Designing an antibody against a PqqD family protein

The target is a PqqD family protein from unclassified Theionarchaea, possibly a single domain of it: MKQDTSLSLVKQVRIREEEFGAIVYDFVKEKAIAVNKTGLSILNLLEERNYTIDQLTEELSRRYKGDVSVIRNHVIAFVERMLEAGIIEGGNGNEQE

The starting antibody Fv, numbered sequentially along its heavy (H:) and light (L:) chains, is: VH: EVQLQQSGAELVKPGASVKLSCTSSGFTFNGYSVQWVKQRPEEGLEWIGRIYPFIGTTKYDPKFQGKATITVDTSSNTAYLQLNSLTSEDTALYYCTRSPLKRPFLIDYWGQGTLVTVSA VL: DIQMTQSPASLSASVGETVTITCRASGNIDNKLSWFQQKQGKSPQLLVYSASNLADGVPSRFSGSGSGTQYSLKINSLQPEDFGTYYCQHYYTAPPTFGGGTKLEIK

The two are predicted to dock like this:
Amino acid sequence: MKQDTSLSLVKQVRIREEEFGAIVYDFVKEKAIAVNKTGLSILNLLEERNYTIDQLTEELSRRYKGDVSVIRNHVIAFVERMLEAGIIEGGNGNEQE
Amino acid sequence: EVQLQQSGAELVKPGASVKLSCTSSGFTFNGYSVQWVKQRPEEGLEWIGRIYPFIGTTKYDPKFQGKATITVDTSSNTAYLQLNSLTSEDTALYYCTRSPLKRPFLIDYWGQGTLVTVSA
Amino acid sequence: DIQMTQSPASLSASVGETVTITCRASGNIDNKLSWFQQKQGKSPQLLVYSASNLADGVPSRFSGSGSGTQYSLKINSLQPEDFGTYYCQHYYTAPPTFGGGTKLEIK
Repeated sequence: MKQDTSLSLVKQVRIREEEFGAIVYDFVKEKAIAVNKTGLSILNLLEERNYTIDQLTEELSRRYKGDVSVIRNHVIAFVERMLEAGIIEGGNGNEQE
Repeated sequence: EVQLQQSGAELVKPGASVKLSCTSSGFTFNGYSVQWVKQRPEEGLEWIGRIYPFIGTTKYDPKFQGKATITVDTSSNTAYLQLNSLTSEDTALYYCTRSPLKRPFLIDYWGQGTLVTVSA
Repeated sequence: DIQMTQSPASLSASVGETVTITCRASGNIDNKLSWFQQKQGKSPQLLVYSASNLADGVPSRFSGSGSGTQYSLKINSLQPEDFGTYYCQHYYTAPPTFGGGTKLEIK
């Protein structure tokens, strides 16, 4: 069984909700990035606790209509973008997978 | 003791395919991606592409689209580079490398390299 | 794509001399630049990242500098183990391209 990476929101960011989604500000890097409403939903979940890709997909499937595989692809694309921006991080020393 | 252990040298014929492996140990895999780099003596270093192992997404230099395929087996911490339709231009030393996810594309460690020789 | 132009292509120097190698990017790379050393028959090793930060274990005689599109690697008081080939690479965007290399040889 492959072990999924648990994803977490980095501590130095702030999320400001907007009509289009949100502005995410990293006050260490002093950079802002805009995200859409789906992206905001993912970041709100990560603000509460850590999630895997599968767990995020499951939560979004409850909130959005559509094919689960399409929702999963959107989650993966967003997670990749957030990892590269340093807004979220994968893996943690004390948490499962 | 970070290790990126690459598979042994390959001697292959033109038109064939080859699959190189790179097994990671000594570090927590979840914070890194695997990148592949080609080196020929007269051409220097060329970035081929990278994979984020746990989400499975890849990115390639356009010149390697169709030539190279990067995959991973996360259960064995092993990344693979497949090279298709080999020609003499593919004769090179191929490195696997790692990159921290929070500094995308920064290479902080290199494997020992695998020599691929394409010869009739 | 951002291209890296590295100079000189080769350089002869004596032990104890100070040398400087340069890289120019075709566009702004926001200090996302690394330097690698490759000794004959070995894999490259990271020397500098973020333009000016020394990687762990790298002697202080190495220093990186620059910003925007112009970057330099300086090696003070060359030692015998410093001869080899040096490469810059940007990691600002994909593809993260390399400079052409600088071969540093004993004079």

All structures and outcomes here are computed predictions, and none has been checked by experiment.

In the computational model, does H:I55A+H:L101Y tighten or loosen the complex with the target? It loosens it greatly relative to the starting design, which remains the reference. H:I55 in CDR-H2 lies against the target's helical residues I53 and E80, while H:L101 in CDR-H3 grazes L83 and E84. The mutant has no reliable pose. Alanine may leave a gap and tyrosine may crowd its neighbours, but their effects cannot be separated.

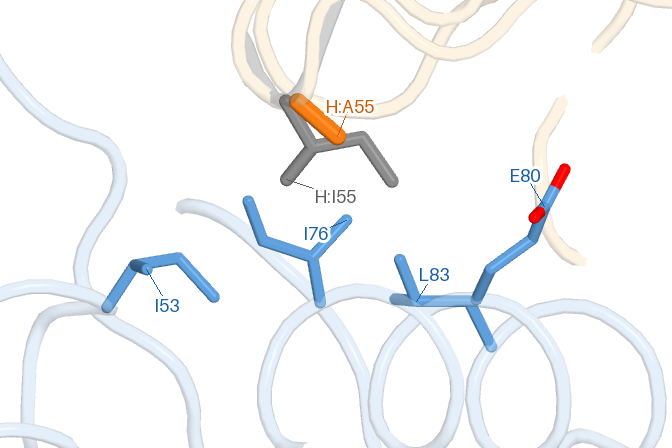
H:I55A on the earlier pose near target I53, I76, E80 and L83, with the old side chain gray, the new one orange and the target's residues blue. The close-ups each come from a single predicted structure, whose polar contacts are dashed; the description keeps to bonds found in a majority of the models.

Would you expect H:T28N to help this binder engage the target? No, predicted engagement is about the same, and the reference stays. Neither threonine nor asparagine at this CDR-H1 position holds a lasting contact. Elsewhere, the H:I55 backbone gains a hydrogen bond to target Q3 and H:T74 meets M1, with no clear benefit.

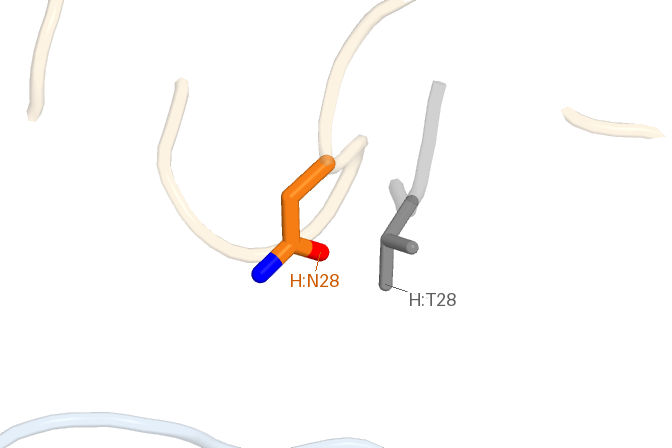
H:T28N, with no target residue close enough to draw.

Is H:Y52F likely to hurt the interaction? No, the predicted interaction stays much the same, so the reference is unchanged. H:Y52 in CDR-H2 rests on target E80 and E84 and hydrogen-bonds to E84. Phenylalanine keeps the packing but lacks the hydroxyl for that bond. The pose shifts, bringing H:K59 into a salt bridge with E84, H:F105 against E84 and L:Y92 into a hydrogen bond with target K31. These gains may offset the loss.

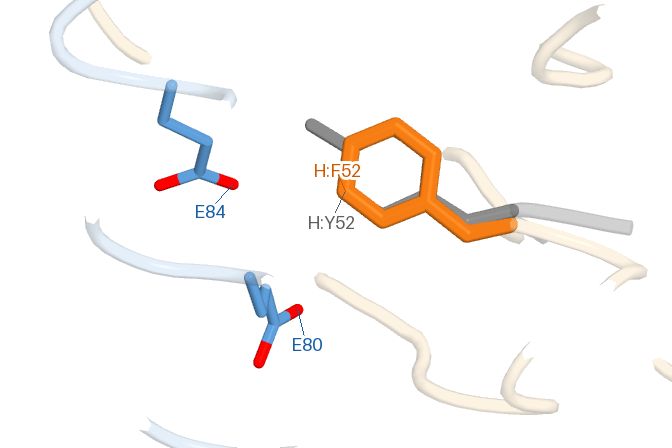
H:Y52F beside target E80 and E84.

Does H:T28N+H:G31N tighten or loosen the modelled complex? It tightens it greatly, and this mutant becomes the reference. Neither CDR-H1 position had a lasting contact before. Now H:N31 hydrogen-bonds to target T5 and sits against G91, while H:N28 only brushes E95. In the shifted pose, the H:N30 backbone also bonds to T5, H:F54 reaches I53 and H:I55 reaches I76. Since H:T28N alone made little difference, the likely driver is H:G31N, which puts a polar amide where glycine had no side chain to offer.

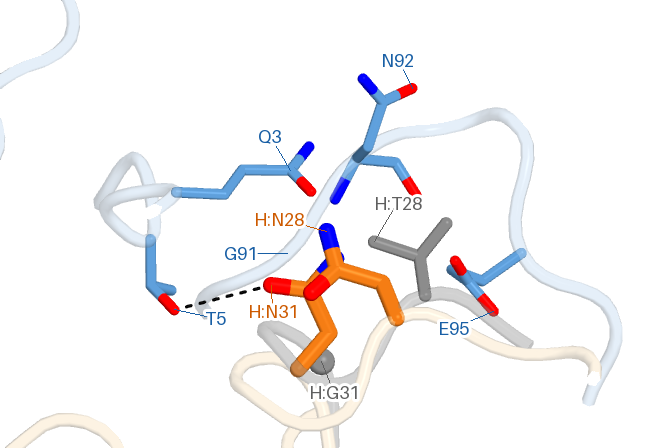
H:G31N and H:T28N, with the two binders superimposed, near target Q3, T5, G91, N92 and E95.

Should H:K59P+H:L101N help the binder engage? No, it is predicted to hinder engagement severely, and the reference stands. H:K59 in CDR-H2 forms a salt bridge with target E84, and H:L101 now lies against G90. No credible pose emerges for the mutant. Proline removes the charge and constrains the backbone, while asparagine makes a greasy side chain polar, so either could be responsible.

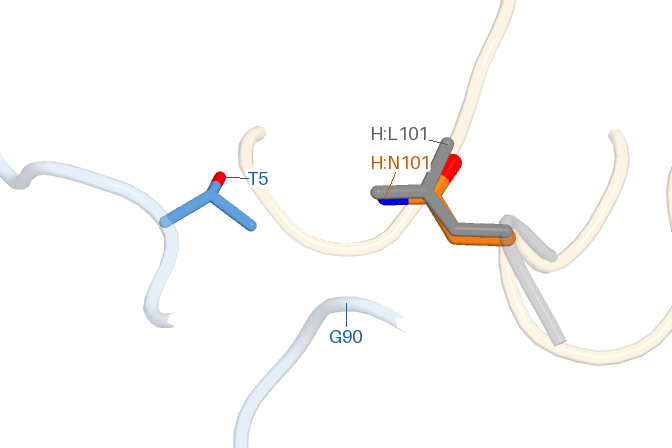
H:L101N on the earlier pose, near target T5 and G90.

Is H:N31D+H:L101F likely to harm the interaction? Yes, the prediction is far worse, and both mutations are dropped. The reference uses H:N31 against target T5 and G91, and H:L101 against G90, whereas the mutant finds no dependable pose. A new negative charge and a bulky ring arrive together beside the same target strand, and this mutant cannot tell us which matters more.

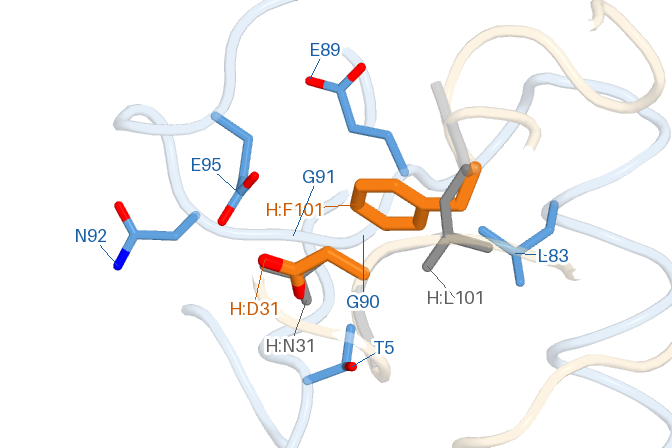
H:N31D and H:L101F on the earlier pose, near target T5, L83, E89, G90, G91, N92 and E95.

What does H:R98N do to the modelled complex? It loosens it, so the reference keeps its arginine. H:R98, at the base of CDR-H3, only skims target Q96, and asparagine makes no lasting contact. So faint a touch hardly explains the result. Arginine here often supports the loop's shape in antibodies, which may be its role in this one.

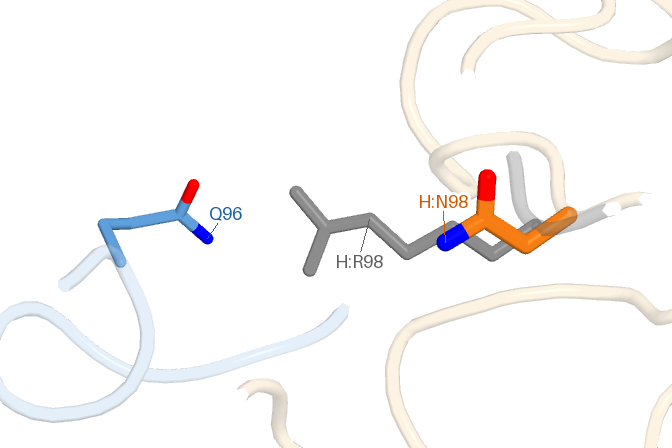
H:R98N near target Q96.

Would you expect H:P100S+L:K32R to aid engagement? Yes, it is predicted to help, and the mutant becomes the reference. Position H:100 in CDR-H3 stays out of steady contact as either residue, and L:R32 in CDR-L1 remains close to the like charge of target K29, as the lysine was. The changes appear nearby, where H:K102 comes to rest on E89 and H:P104 stops packing against E84. Replacing proline may let the loop settle differently, but neither mutation can be credited alone.

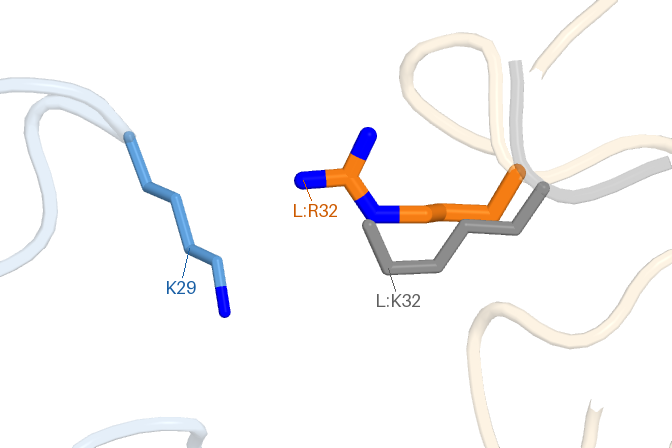
L:K32R near target K29.

Is H:Y52M+H:I55V likely to hurt the interaction? Yes, in the model it hurts badly, and the reference is kept. H:Y52 supplies a ring against target E80 and E84 and a hydrogen bond to E84, while H:I55 covers I53, I76 and E80. Methionine has neither ring nor hydroxyl, and valine has a shorter reach. The mutant cannot be placed with confidence, perhaps because CDR-H2 no longer fits the helical surface closely.

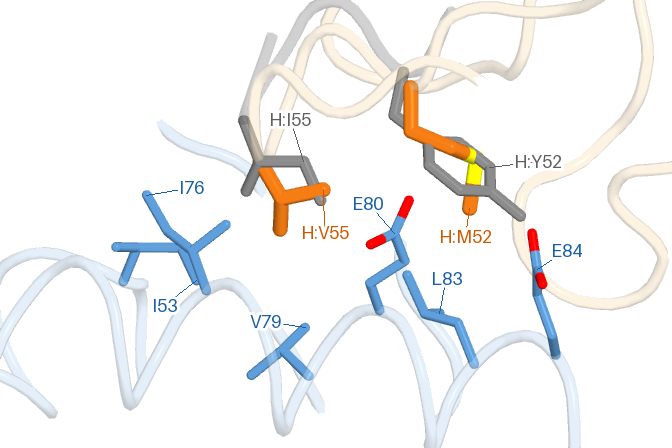
H:I55V and H:Y52M on the earlier pose, near target I53, I76, V79, E80, L83 and E84.

In the model, does H:R103Q tighten or loosen the complex? It tightens it, and this mutant is the new reference. Neither arginine nor glutamine at this CDR-H3 position touches the target steadily, so the contacts do not explain the gain. Removing a positive charge next to H:K102 might affect the loop indirectly.

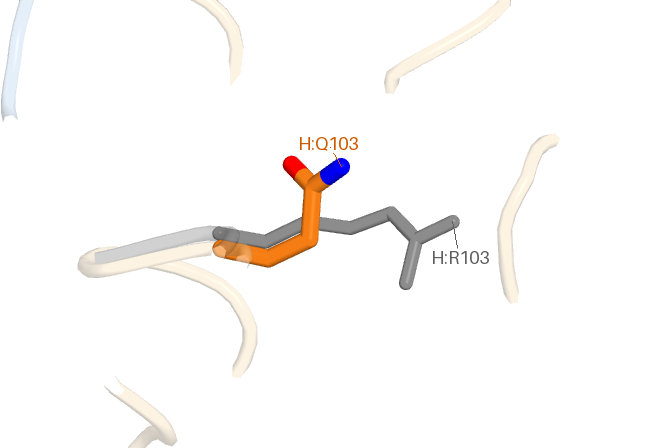
H:R103Q, with no target residue within drawing range.

Would H:N31S+H:K102D help the binder engage the target? No, predicted engagement falls sharply, and the reference holds. H:N31 bonds to target T5 and touches G91, and H:K102 lies along E89. The mutant yields no trustworthy pose. Serine may be too short to stand in for asparagine, and aspartate would put a negative charge beside a glutamate, but neither explanation is tested separately.

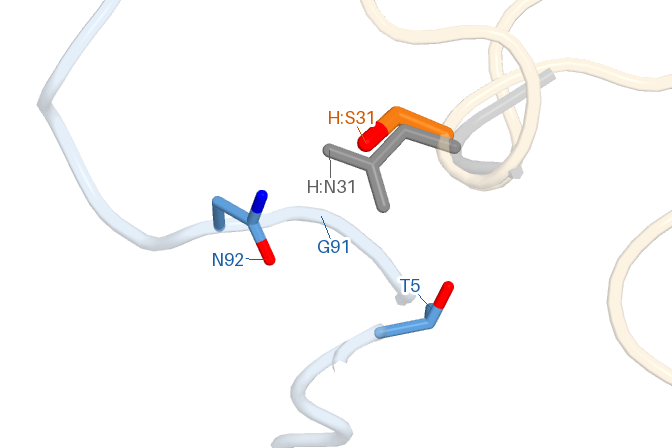
H:N31S on the earlier pose, near target T5, G91 and N92.

Is H:N31D by itself likely to hurt the interaction? Yes, it is predicted to hurt, so asparagine stays. Aspartate has nearly the same shape and keeps both the hydrogen bond to target T5 and the packing on G91. The contacts therefore show no cause. A plausible one is charge, since this stretch of the target includes the acidic E89 and E95.

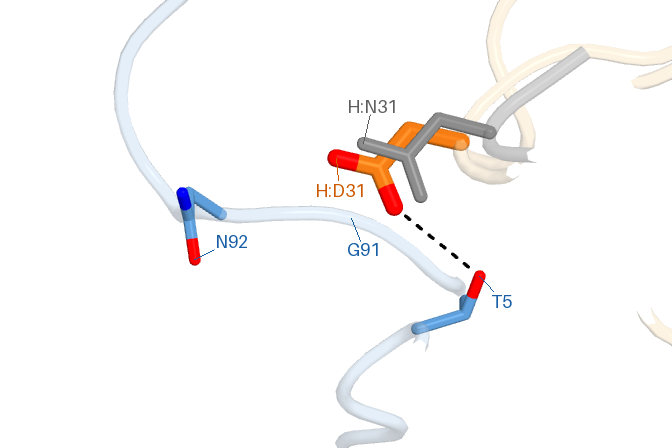
H:N31D beside target T5, G91 and N92.

Does H:F54H+L:Y92D make the computed complex tighter or looser? It makes it much looser, and the reference is retained. H:F54 in CDR-H2 nestles among target T5, L7, I53 and L83, with its backbone bonded to Q3. L:Y92 in CDR-L3 hydrogen-bonds to target K31. The mutant has no convincing pose. Histidine is probably a poorer match for that largely hydrophobic patch, and aspartate, though opposite in charge to K31, lacks tyrosine's reach. Either may contribute.

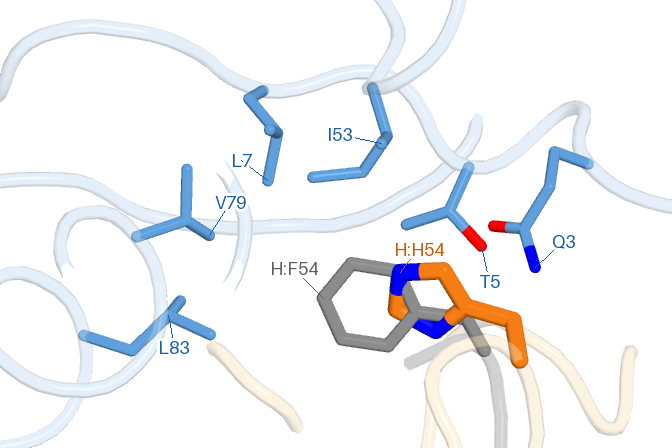
H:F54H on the earlier pose, near target Q3, T5, L7, I53, V79 and L83.

Would you expect H:L101I+L:Y92F to improve engagement? No, it should hinder it greatly according to the model, and neither mutation is kept. H:L101 packs against target G90 and shares a backbone-to-backbone hydrogen bond with it, whereas isoleucine sits on L83 instead. L:F92, lacking the hydroxyl, loses the bond to target K31. As the pose moves, H:F54 meets G90, H:I55 meets L83 and H:T57 meets I76, but CDR-H1 gives up its hold on T5 and G91. Both mutations look conservative, yet together they appear to unseat the polar anchors.

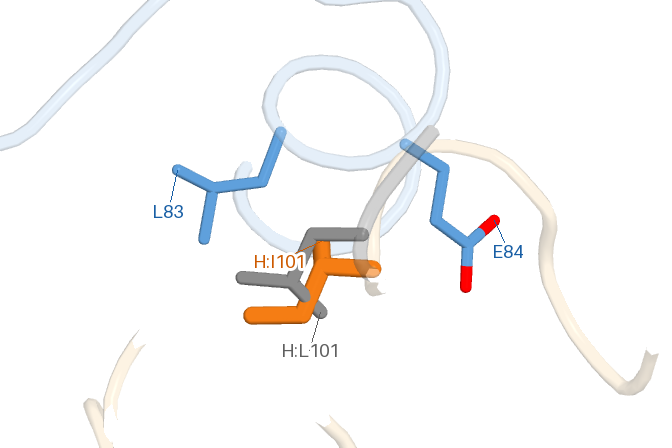
H:L101I, with the two binders superimposed, near target L83 and E84.

Is H:P104R likely to damage the interaction? Yes, the predicted damage is large, and the reference keeps proline. H:P104 in CDR-H3 makes only a glancing contact with target L83. Arginine lies against E84 and hydrogen-bonds to the backbone of L83 and E84, but it also brings its positive charge close to K29. That repulsion, or the loss of proline's stiffness, may outweigh the added contacts.

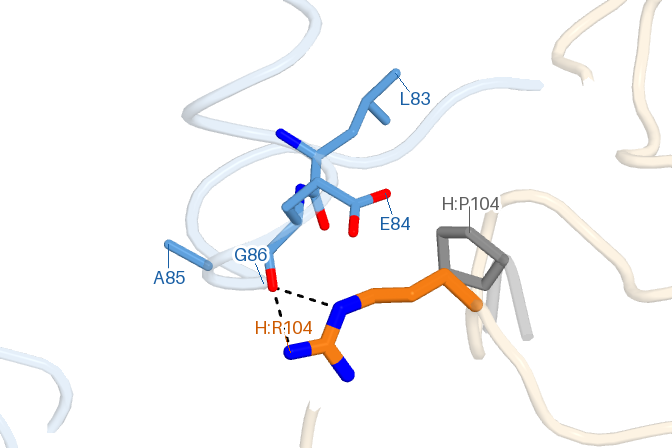
H:P104R near target L83, E84, A85 and G86.

In the model, does H:L101F+H:K102S tighten or loosen the complex? It loosens it greatly, leaving the reference in place. These neighbours hold CDR-H3 against a target strand, H:L101 at G90 and H:K102 at E89, and the mutant has no well-defined pose. The ring may be awkward to fit there, and serine gives up lysine's length and charge, but the blame cannot be divided.

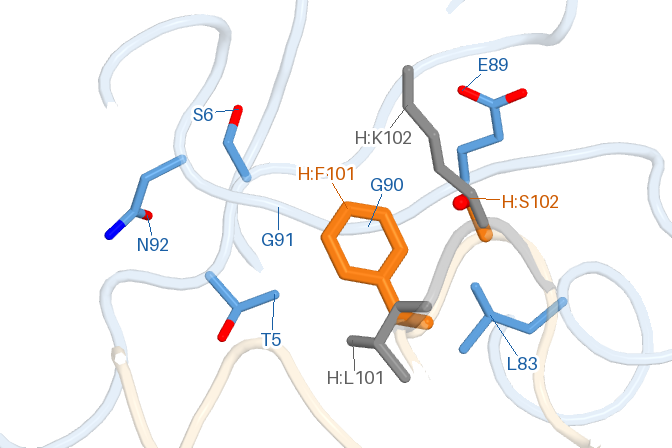
H:L101F and H:K102S on the earlier pose, near target T5, S6, L83, E89, G90, G91 and N92.

Should H:Y52F+H:L101Y help the binder engage? No, it is predicted to be a major hindrance, and the reference stays. H:F52 packs on target E80 and L83 but loses tyrosine's contact and hydrogen bond with E84. H:Y101 touches L83 and G90 without leucine's backbone bond to G90. L:R32 also comes against K29, and H:I55 leaves I76. H:Y52F was tolerated in the starting design, which casts suspicion on H:L101Y, although the interface has changed since then.

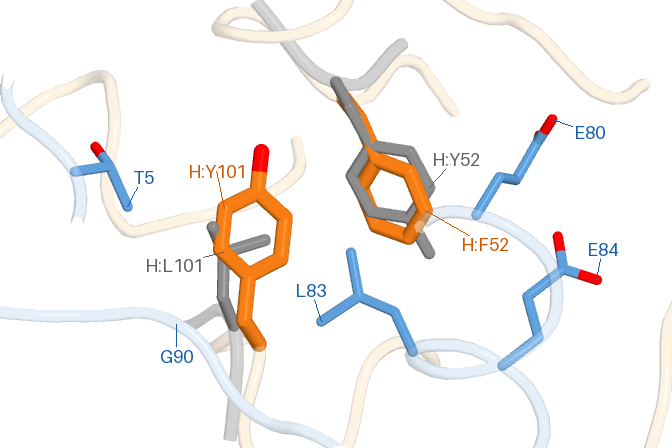
H:L101Y and H:Y52F near target T5, E80, L83, E84 and G90.

The best design overall carries H:T28N+H:G31N+H:P100S+H:R103Q+L:K32R. Its predicted binding is far better than that of the starting design, and its interface is modelled with confidence.

Its sequence is: VH: EVQLQQSGAELVKPGASVKLSCTSSGFNFNNYSVQWVKQRPEEGLEWIGRIYPFIGTTKYDPKFQGKATITVDTSSNTAYLQLNSLTSEDTALYYCTRSSLKQPFLIDYWGQGTLVTVSA VL: DIQMTQSPASLSASVGETVTITCRASGNIDNRLSWFQQKQGKSPQLLVYSASNLADGVPSRFSGSGSGTQYSLKINSLQPEDFGTYYCQHYYTAPPTFGGGTKLEIK

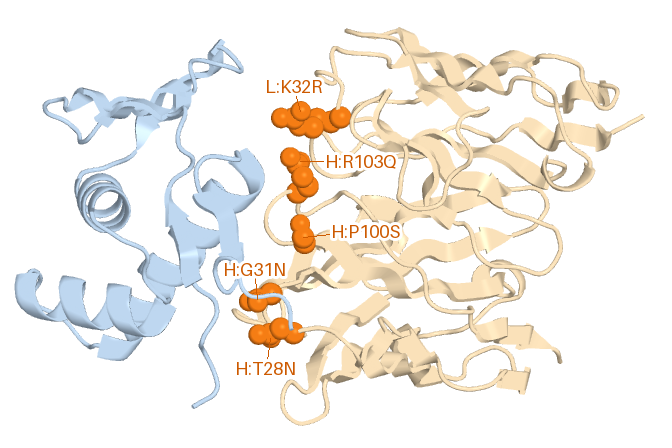
The whole final complex, with the target pale blue, the binder pale orange and the side chains that differ from the start as orange spheres.

For this target, the predictions favor a binder that meets the acidic helix at E80 and E84 with positive charges at H:R50 and H:K59, a hydroxyl at H:T57 and aromatic rings at H:Y52 and H:F105. Beside that helix face, they favor full-sized hydrophobic side chains, with H:F54 against T5, L7, I53 and L83, and H:I55 against I53 and I76. A neutral amide at H:31 suits T5 and G91, supported by the H:N30 backbone. H:L101 and H:K102 hold the strand at G90 and E89, and L:Y92 supplies a hydrogen bond to target K31. Serine at H:100 together with arginine at L:32, and glutamine at H:103, are also favored, for reasons the contacts leave unclear.

The predictions argue against aspartate at H:31, asparagine in place of H:R98, and arginine at H:104, where it approaches target K29. They also counsel keeping leucine at H:101 and not shrinking H:I55. Every mutant that altered either was predicted to be far worse, although each carried a second mutation that may share the blame.